Engineer: What is the target?

Analyst: It is the peptidase C39 domain of LktB from Mannheimia glucosida, a transporter protein that helps export leukotoxin from the bacterium. The binder is a 63-residue minibinder. The sequences are needed before any residue is named.

Engineer: Here they are, one per line.
Target: MEANHQRNDLGLVALTMLAQYHNISLNPEEIKHKFDLDGNGLSLTSWLLAAKSLALKAKHIKKEISRLHLVNLPALVWQDNGKHFLLVKVDTDNNRYLTYNLEQDAPQILSQDEFEACYQGQLILV
Starting binder: QEEELFFKQQADRMKRLYLRIFKRLSPEQREIFFDMMESEYERNGEDEDTEEVYEELKEFAKQ

The two are predicted to dock like this:
Amino acid sequence: MEANHQRNDLGLVALTMLAQYHNISLNPEEIKHKFDLDGNGLSLTSWLLAAKSLALKAKHIKKEISRLHLVNLPALVWQDNGKHFLLVKVDTDNNRYLTYNLEQDAPQILSQDEFEACYQGQLILV
Amino acid sequence: QEEELFFKQQADRMKRLYLRIFKRLSPEQREIFFDMMESEYERNGEDEDTEEVYEELKEFAKQ
């Protein structure tokens, strides 16, 4: 039960992957200790503070699906239920969305209906 | 020379990210991935790093 929570902190997983993309290594246990204050995973505010502590420039924005083709990708799709994922490429004209499922550690290509069912309008740009 | 090294390192990281994703796609999903890259290239036009990644992925897919 608790081990699954640690493996399923998808915010920490995402931060680790995005930091590596920017050539920054991090110690996940140190980040968790400093920023996961209640042990239930990083909140949005704590995620942004953790990114700042790593000198990652992160910006939380809200963006409608129809405008995702204008966003510099990859970006982190922030989910209020903690089921965050990476948005890697979009083709809004052909209703295809390449994502990376952080929980399954695997890519997915989503249809419009599938993407609309999960996308809540929030991104973190890094 | 330092700027050229920096851009090469960024291009290498982008290629490795896309290759990691590409290896886990089915053949049908890979075709969609290529269509998505081509659509982005036609729309935006001039990203040499993206074109290089596209060609490398096409070579990988022949194996």
Where does the binder sit?

Analyst: On a mostly strand-built face of the target. Its nonpolar patch includes V88, L98, P107 and I109, edged by charged K89, D91, R96 and D105, with Y21 and P74 at one end. Two binder helices cover it. On helix 1, L17 meets target Y21 and P74, I21 covers V88 and L98, and R20 and R24 pair with D105. On helix 2, I32, F33 and M36 lie over the strands, and E40 pairs with K89. These structures are computed models, and whether a mutation strengthens, weakens or preserves binding is likewise a computed judgment, not a measurement.

Engineer: Take D35N first, on helix 2 near the target's R96. What does it do?

Analyst: It is predicted to be harmless, with no real change, so the working design keeps D35. Both side chains make only slight contact with target R96. Presumably the lost negative charge matters little because D35 is hardly using it here.

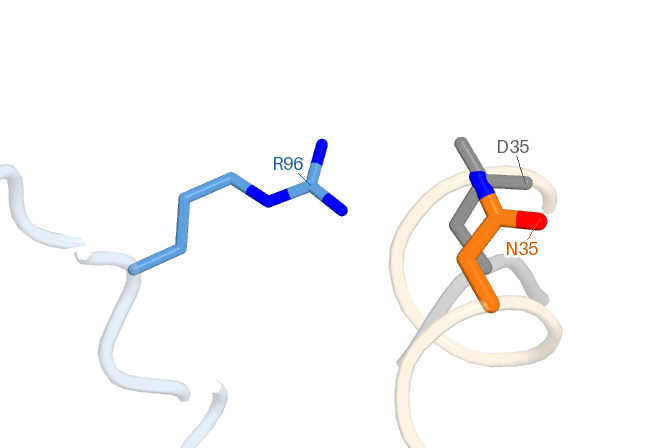
D35N, with the old side chain in gray, the new one in orange and the target's R96 in blue. In every panel, a dashed line is a polar contact in that particular model; the text follows the consensus of the predictions, so the two can differ.

Engineer: Next, R13Q, I21M, L25K and M37L together. I21 and L25 both lie against target P107, M37 lies on K89, and R13 sits near Y21.

Analyst: That variant is much less likely to bind, by the model, and is dropped. The binder can no longer be placed reliably, so no new contacts can be read. One plausible contributor is L25K, which puts a charge where leucine met nonpolar P107, but the four mutations can't be separated.

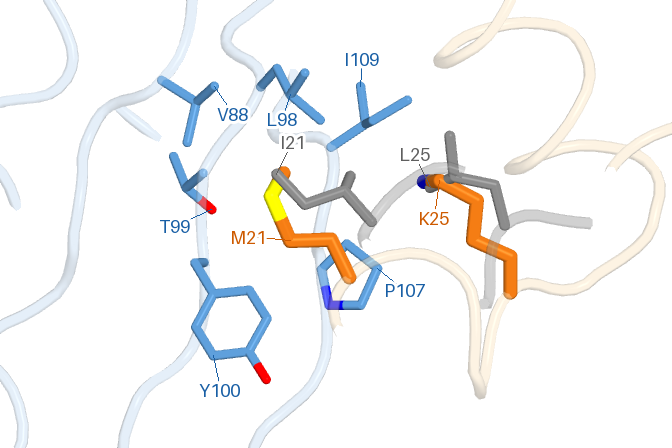
I21M and L25K, shown with target residues V88, L98, T99, Y100, P107 and I109.

Engineer: What about R24K with S39N? R24 pairs with target D105, and S39 sits near D91 and N94.

Analyst: The pair is computed to be favorable, and both mutations carry forward. K24 keeps the salt bridge to target D105 and the hydrogen bond to its backbone, and adds a hydrogen bond to Y100. N39 gains a hydrogen bond to D91. The likely reason is that lysine preserves the positive charge D105 calls for, though the two mutations' shares are unknown.

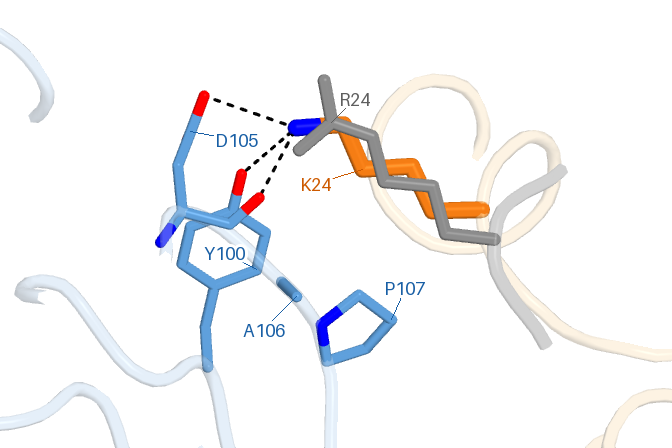
R24K, shown with target residues Y100, D105, A106 and P107.

Engineer: Now R13N, M14K, L17W and D49L. The first three are on helix 1 near target Y21, and D49 is on helix 3, away from the target.

Analyst: By the model, this variant is much more likely to bind, and all four mutations join the working design. L17 touched target Y21 and P74; W17 also reaches Q20 and V88 and hydrogen-bonds to the backbone of M17. N13 trades contact with Y21 and H22 for hydrogen bonds to the backbone of Q20 and Y21, and K14 now lies on Y21. Residue 49 touches nothing before or after. Tryptophan's larger surface probably helps, but no single mutation earns the credit.

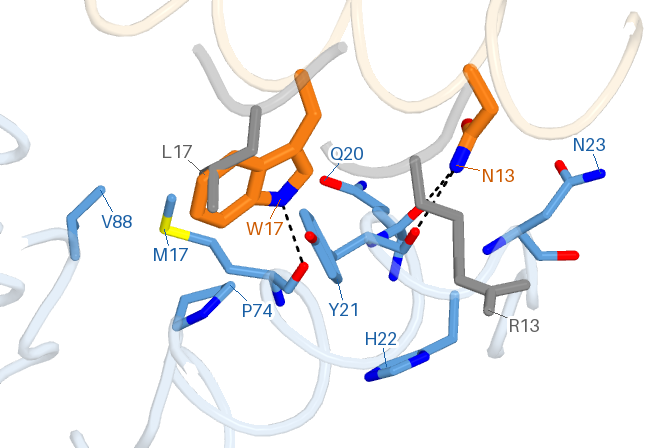
L17W and R13N, shown with target residues M17, Q20, Y21, H22, N23, P74 and V88.

Engineer: Then N13L, W17Y, K24Y and M36F, which change four contacting positions at once?

Analyst: Together they are predicted to be very harmful, and none is kept. The model loses a dependable placement for the binder. N13, W17 and K24 had all been hydrogen-bonding to the target, while M36 covered K89, V90, D91, R96 and L98. K24Y may contribute, since tyrosine has no positive charge to offer D105.

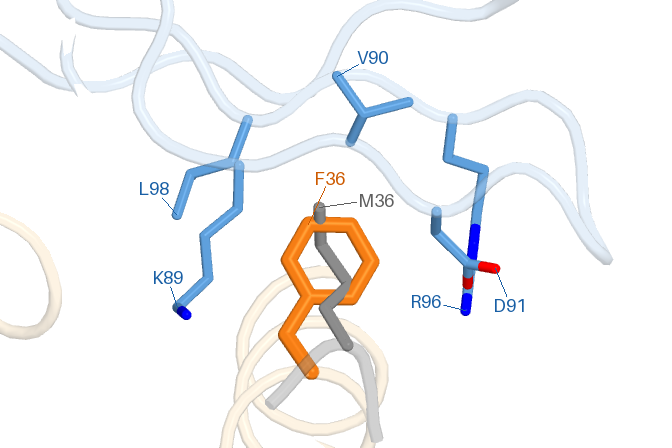
M36F, shown with target residues K89, V90, D91, R96 and L98.

Engineer: How does Q10H with Y18Q fare? Q10 grazes target H22 and N23, and Y18 rests on Y21 and K89.

Analyst: Badly: the pair is computed to be strongly unfavorable, so the working design stands. H10 loses its slight contact, and Q18 keeps only a faint touch on target K89. Nearby, W17 lets go of M17's backbone, Q20 and V88. Perhaps glutamine, lacking an aromatic ring, can't replace tyrosine against Y21, though Q10H came along too.

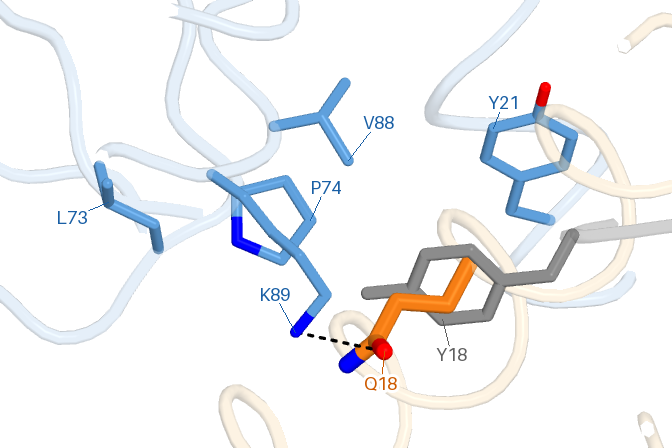
Y18Q, shown with target residues Y21, L73, P74, V88 and K89.

Engineer: And Q10L with R43I? R43 is on helix 2, against target H69.

Analyst: This variant is less likely to bind, by the model, and is set aside. Neither new side chain holds a steady contact with the target, so R43's packing on H69 is gone, as is F33's on K89. Isoleucine is shorter than arginine, which may explain the lost reach to H69, but the two mutations remain tangled.

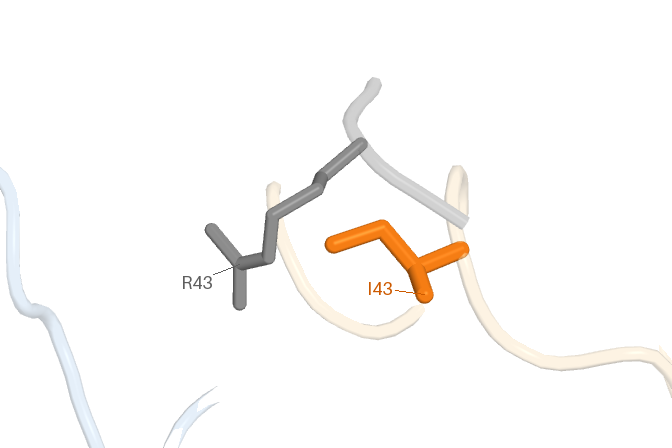
R43I, with the old binder laid onto the new pose; no target residue is close enough to be drawn.

Engineer: Consider W17Y again, now with K24A, L25Q and N39K.

Analyst: The combination is predicted to be very harmful, and the working design doesn't change. Again the binder has no trustworthy placement. The mutations replace W17's broad contact, K24's pairing with target D105, L25's packing on P107 and N39's hydrogen bond to D91. Alanine at 24 can neither pair with D105 nor reach far, a likely part of the problem but not a proven one.

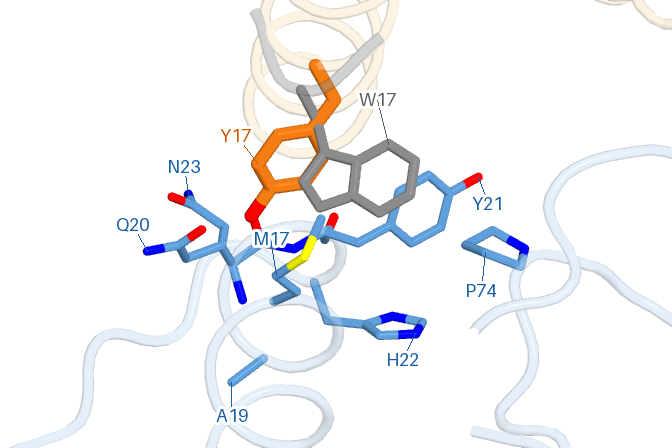
W17Y, with the variant laid onto the earlier design's pose and target residues M17, A19, Q20, Y21, H22, N23 and P74 shown.

Engineer: What about Q10L, L25R and Q29R? L25 meets target P107, and Q29 meets I109.

Analyst: Much less likely to bind, by the model; all three are discarded. The predicted complex is too uncertain to give new contacts. Two added positive charges facing nonpolar P107 and I109 seem a poor match, although Q10L can't be ruled out as a contributor.

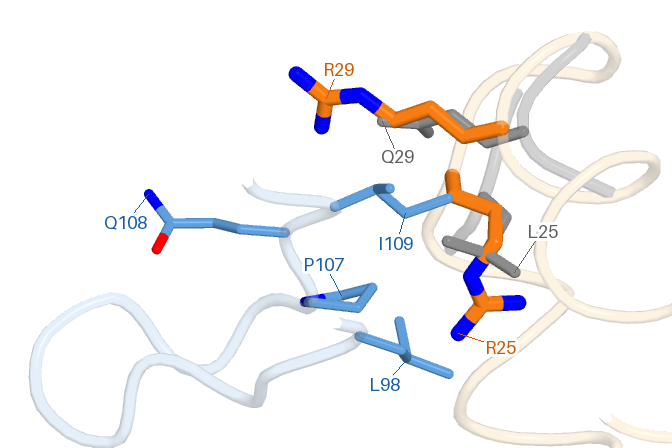
Q29R and L25R, with the variant laid onto the earlier design's pose and target residues L98, P107, Q108 and I109 shown.

Engineer: W17F comes alone. Does it change anything?

Analyst: It is computed to be neither favorable nor unfavorable, and W17 stays. F17 keeps target Y21, P74 and V88 and picks up L86, but loses Q20 and the hydrogen bond to M17's backbone. Phenylalanine is also large, aromatic and nonpolar, which probably explains the tie.

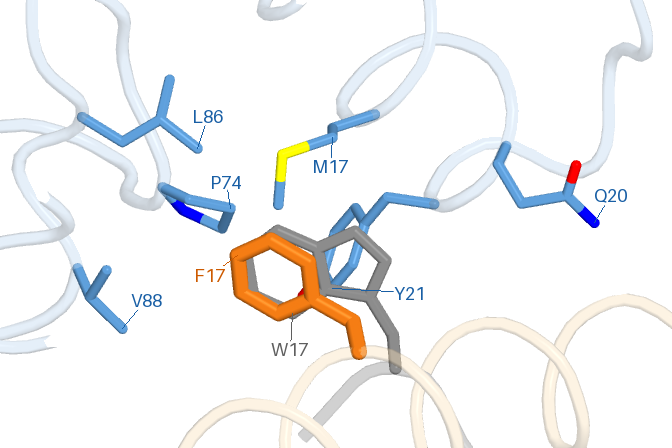
W17F, shown with target residues M17, Q20, Y21, P74, L86 and V88.

Engineer: Next are Y18I, R20N, L25V and R43Y. R20 forms a salt bridge with target D105 in the working design.

Analyst: As a set they are predicted to be harmful, so none carries forward. I18, N20 and Y43 hold no steady contact with the target, while V25 still packs on P107. K24 also loses its hydrogen bond to D105's backbone. Isoleucine lacks tyrosine's ring, which may be why position 18 lets go of Y21 and K89, but the set hides each mutation's share.

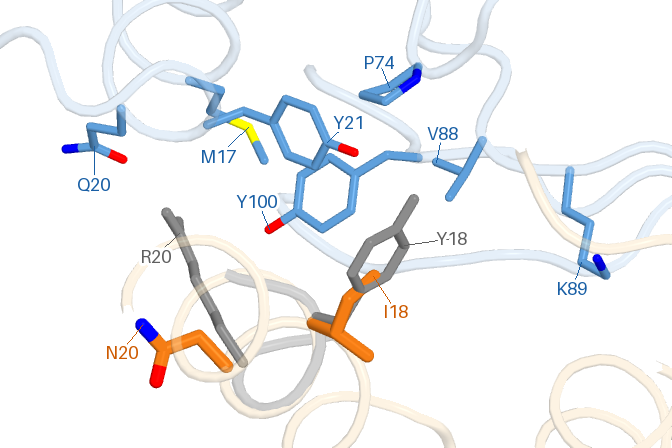
Y18I and R20N, shown with target residues M17, Q20, Y21, P74, V88, K89 and Y100.

Engineer: How about Q10N, Y18E and M36Q?

Analyst: The trio is computed to be strongly unfavorable and is rejected. The whole pose shifts. E18 gains a salt bridge with target K89, and Q36 a hydrogen bond to D91, yet Q36 gives up R96 and L98, and N13 loses its hydrogen bonds to the backbone of Q20 and Y21. Polar glutamine probably suits nonpolar L98 less well than methionine, though the cause can't be isolated.

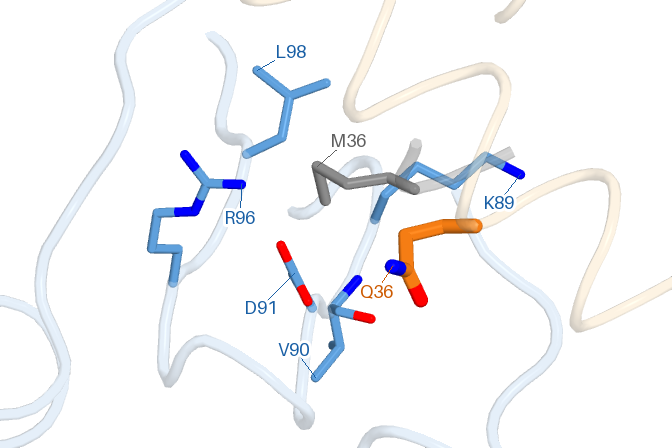
M36Q, shown with target residues K89, V90, D91, R96 and L98.

Engineer: N39W is a single mutation, replacing the residue that hydrogen-bonds to target D91.

Analyst: By the model it is less likely to bind, so N39 remains. That is surprising from the contacts alone: W39 keeps the hydrogen bond to D91, adds one to D93, and packs on H69, D91 and D93. The contacts don't explain the loss, a reminder that more contact isn't always better.

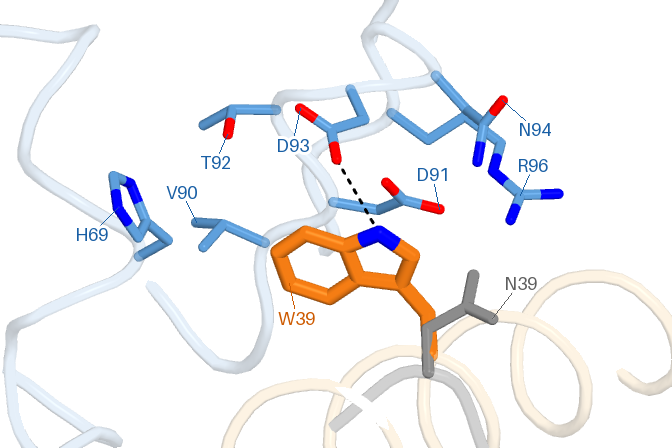
N39W, shown with target residues H69, V90, D91, T92, D93, N94 and R96.

Engineer: What does D35E do? D35 now forms a salt bridge with target R96, close to the like-charged D91.

Analyst: It is predicted to be harmless, no better and no worse, and D35 stays. E35 keeps the salt bridge to R96. Preserving the negative charge likely accounts for the small effect.

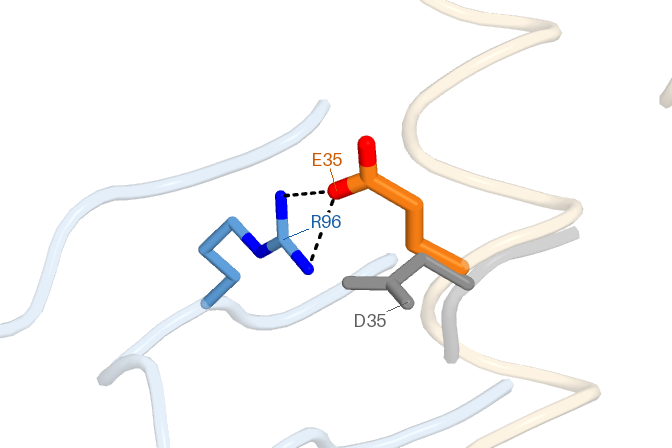
D35E, shown with the target's R96.

Engineer: Then Q10V, L25F, F33N and D35N together. F33 packs on target K89 and L98.

Analyst: The group is computed to be strongly unfavorable, and all four are dropped. No reliable pose remains to compare. F33N plausibly hurts by setting a polar side chain against nonpolar L98, but its companions blur the picture. D35N was harmless alone, albeit in the starting design.

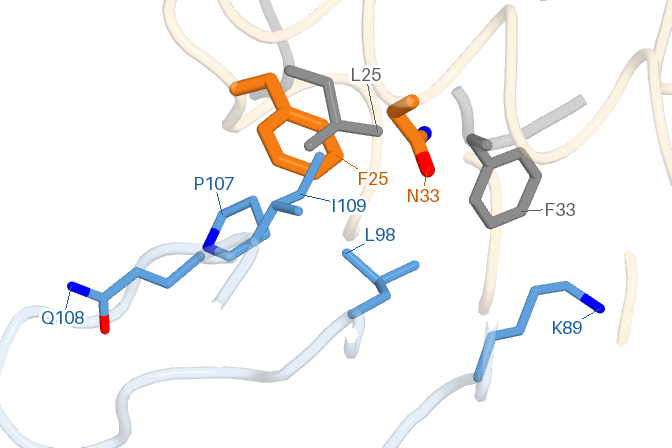
L25F and F33N, shown with target residues K89, L98, P107, Q108 and I109.

Engineer: V53L is on helix 3, with no target contact. Does it matter?

Analyst: It does: the mutation is predicted to be helpful and enters the working design. L53 doesn't touch the target either. Elsewhere, R43 gains a salt bridge with target D93 while Y18 loses K89. These contacts don't settle the reason; the larger leucine might help the binder's own packing.

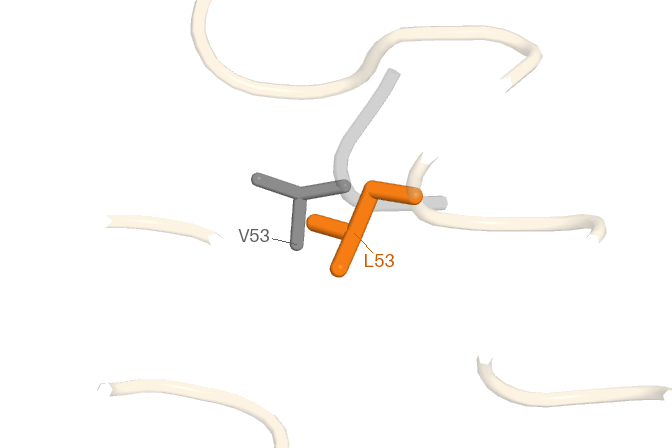
V53L; no target residue is close enough to be drawn.

Engineer: And F33M with Y41L and E48K? Only position 33 touches the target.

Analyst: This variant is more likely to bind, by the model, and its three mutations are kept. M33 still packs on target K89 and L98, Y18 regains K89, and M36 reaches Y97. Methionine is nonpolar like phenylalanine, which may be why that contact survives, but the gain can't be assigned to one mutation.

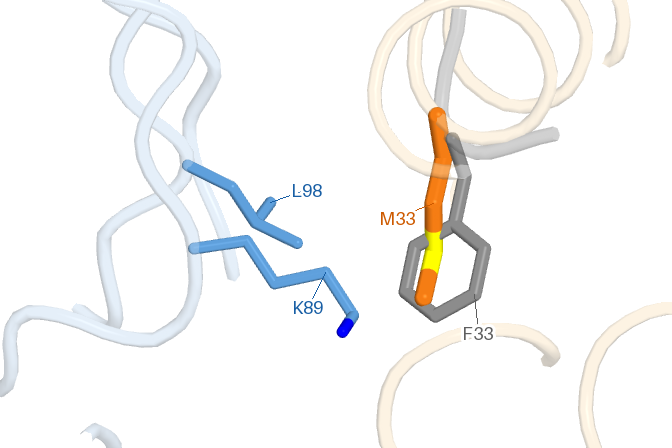
F33M, shown with target residues K89 and L98.

Engineer: What about R20S? R20 now only grazes target Q20.

Analyst: It is computed to be neutral, and R20 stays. S20 makes no steady contact, and M36 loses Y97 while R43 loses H69. R20 had little contact left to lose, which probably explains the small effect.

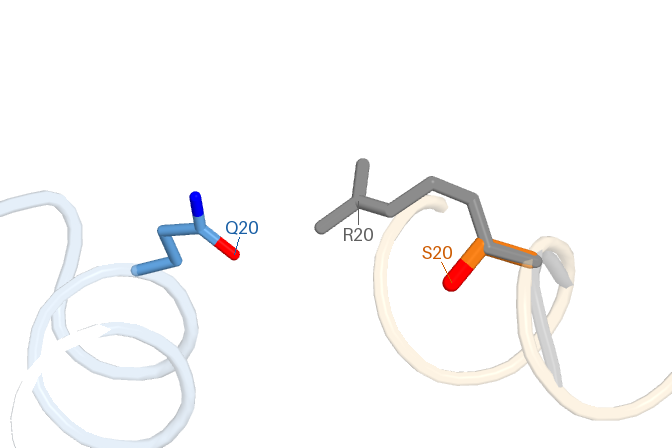
R20S, shown with the target's Q20.

Engineer: Which design stands as the best?

Analyst: The one carrying R13N, M14K, L17W, R24K, F33M, S39N, Y41L, E48K, D49L and V53L. It is predicted to bind far better than the start.
Final binder: QEEELFFKQQADNKKRWYLRIFKKLSPEQREIMFDMMENELERNGEDKLTEELYEELKEFAKQ

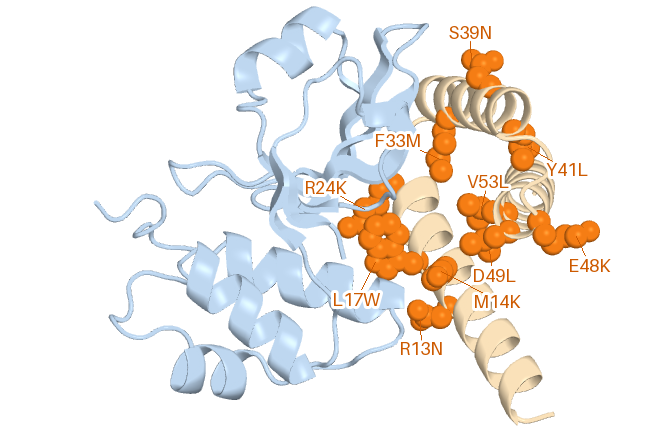
The whole final complex, with the target in pale blue, the binder in pale orange and the side chains that differ from the start as orange spheres.

Engineer: So what does this target want from a binder?

Analyst: The predictions favor a large aromatic at 17, over target Y21, P74 and V88. Tryptophan and phenylalanine rank alike; tyrosine appears only in failed combinations. Tyrosine at 18 looks worth keeping, since glutamine, isoleucine and glutamate all come in losing sets. At 24, a positive charge suits D105, with lysine in the favored design.

Along the nonpolar strip, the predictions favor leucine at 25 against P107, and methionine at 33 and 36 near L98. Polar or charged replacements there appear only in losing sets, but so do L25V, L25F and M36F, so being nonpolar may not be enough.

At the edges, asparagine at 13 and 39 supplies hydrogen bonds, and tryptophan at 39 is unfavorable even alone. Position 35 tolerates change, as does 20 in the later design. Finally, V53L shows that a residue away from the interface can matter. Whether any of these designs really binds is still unknown.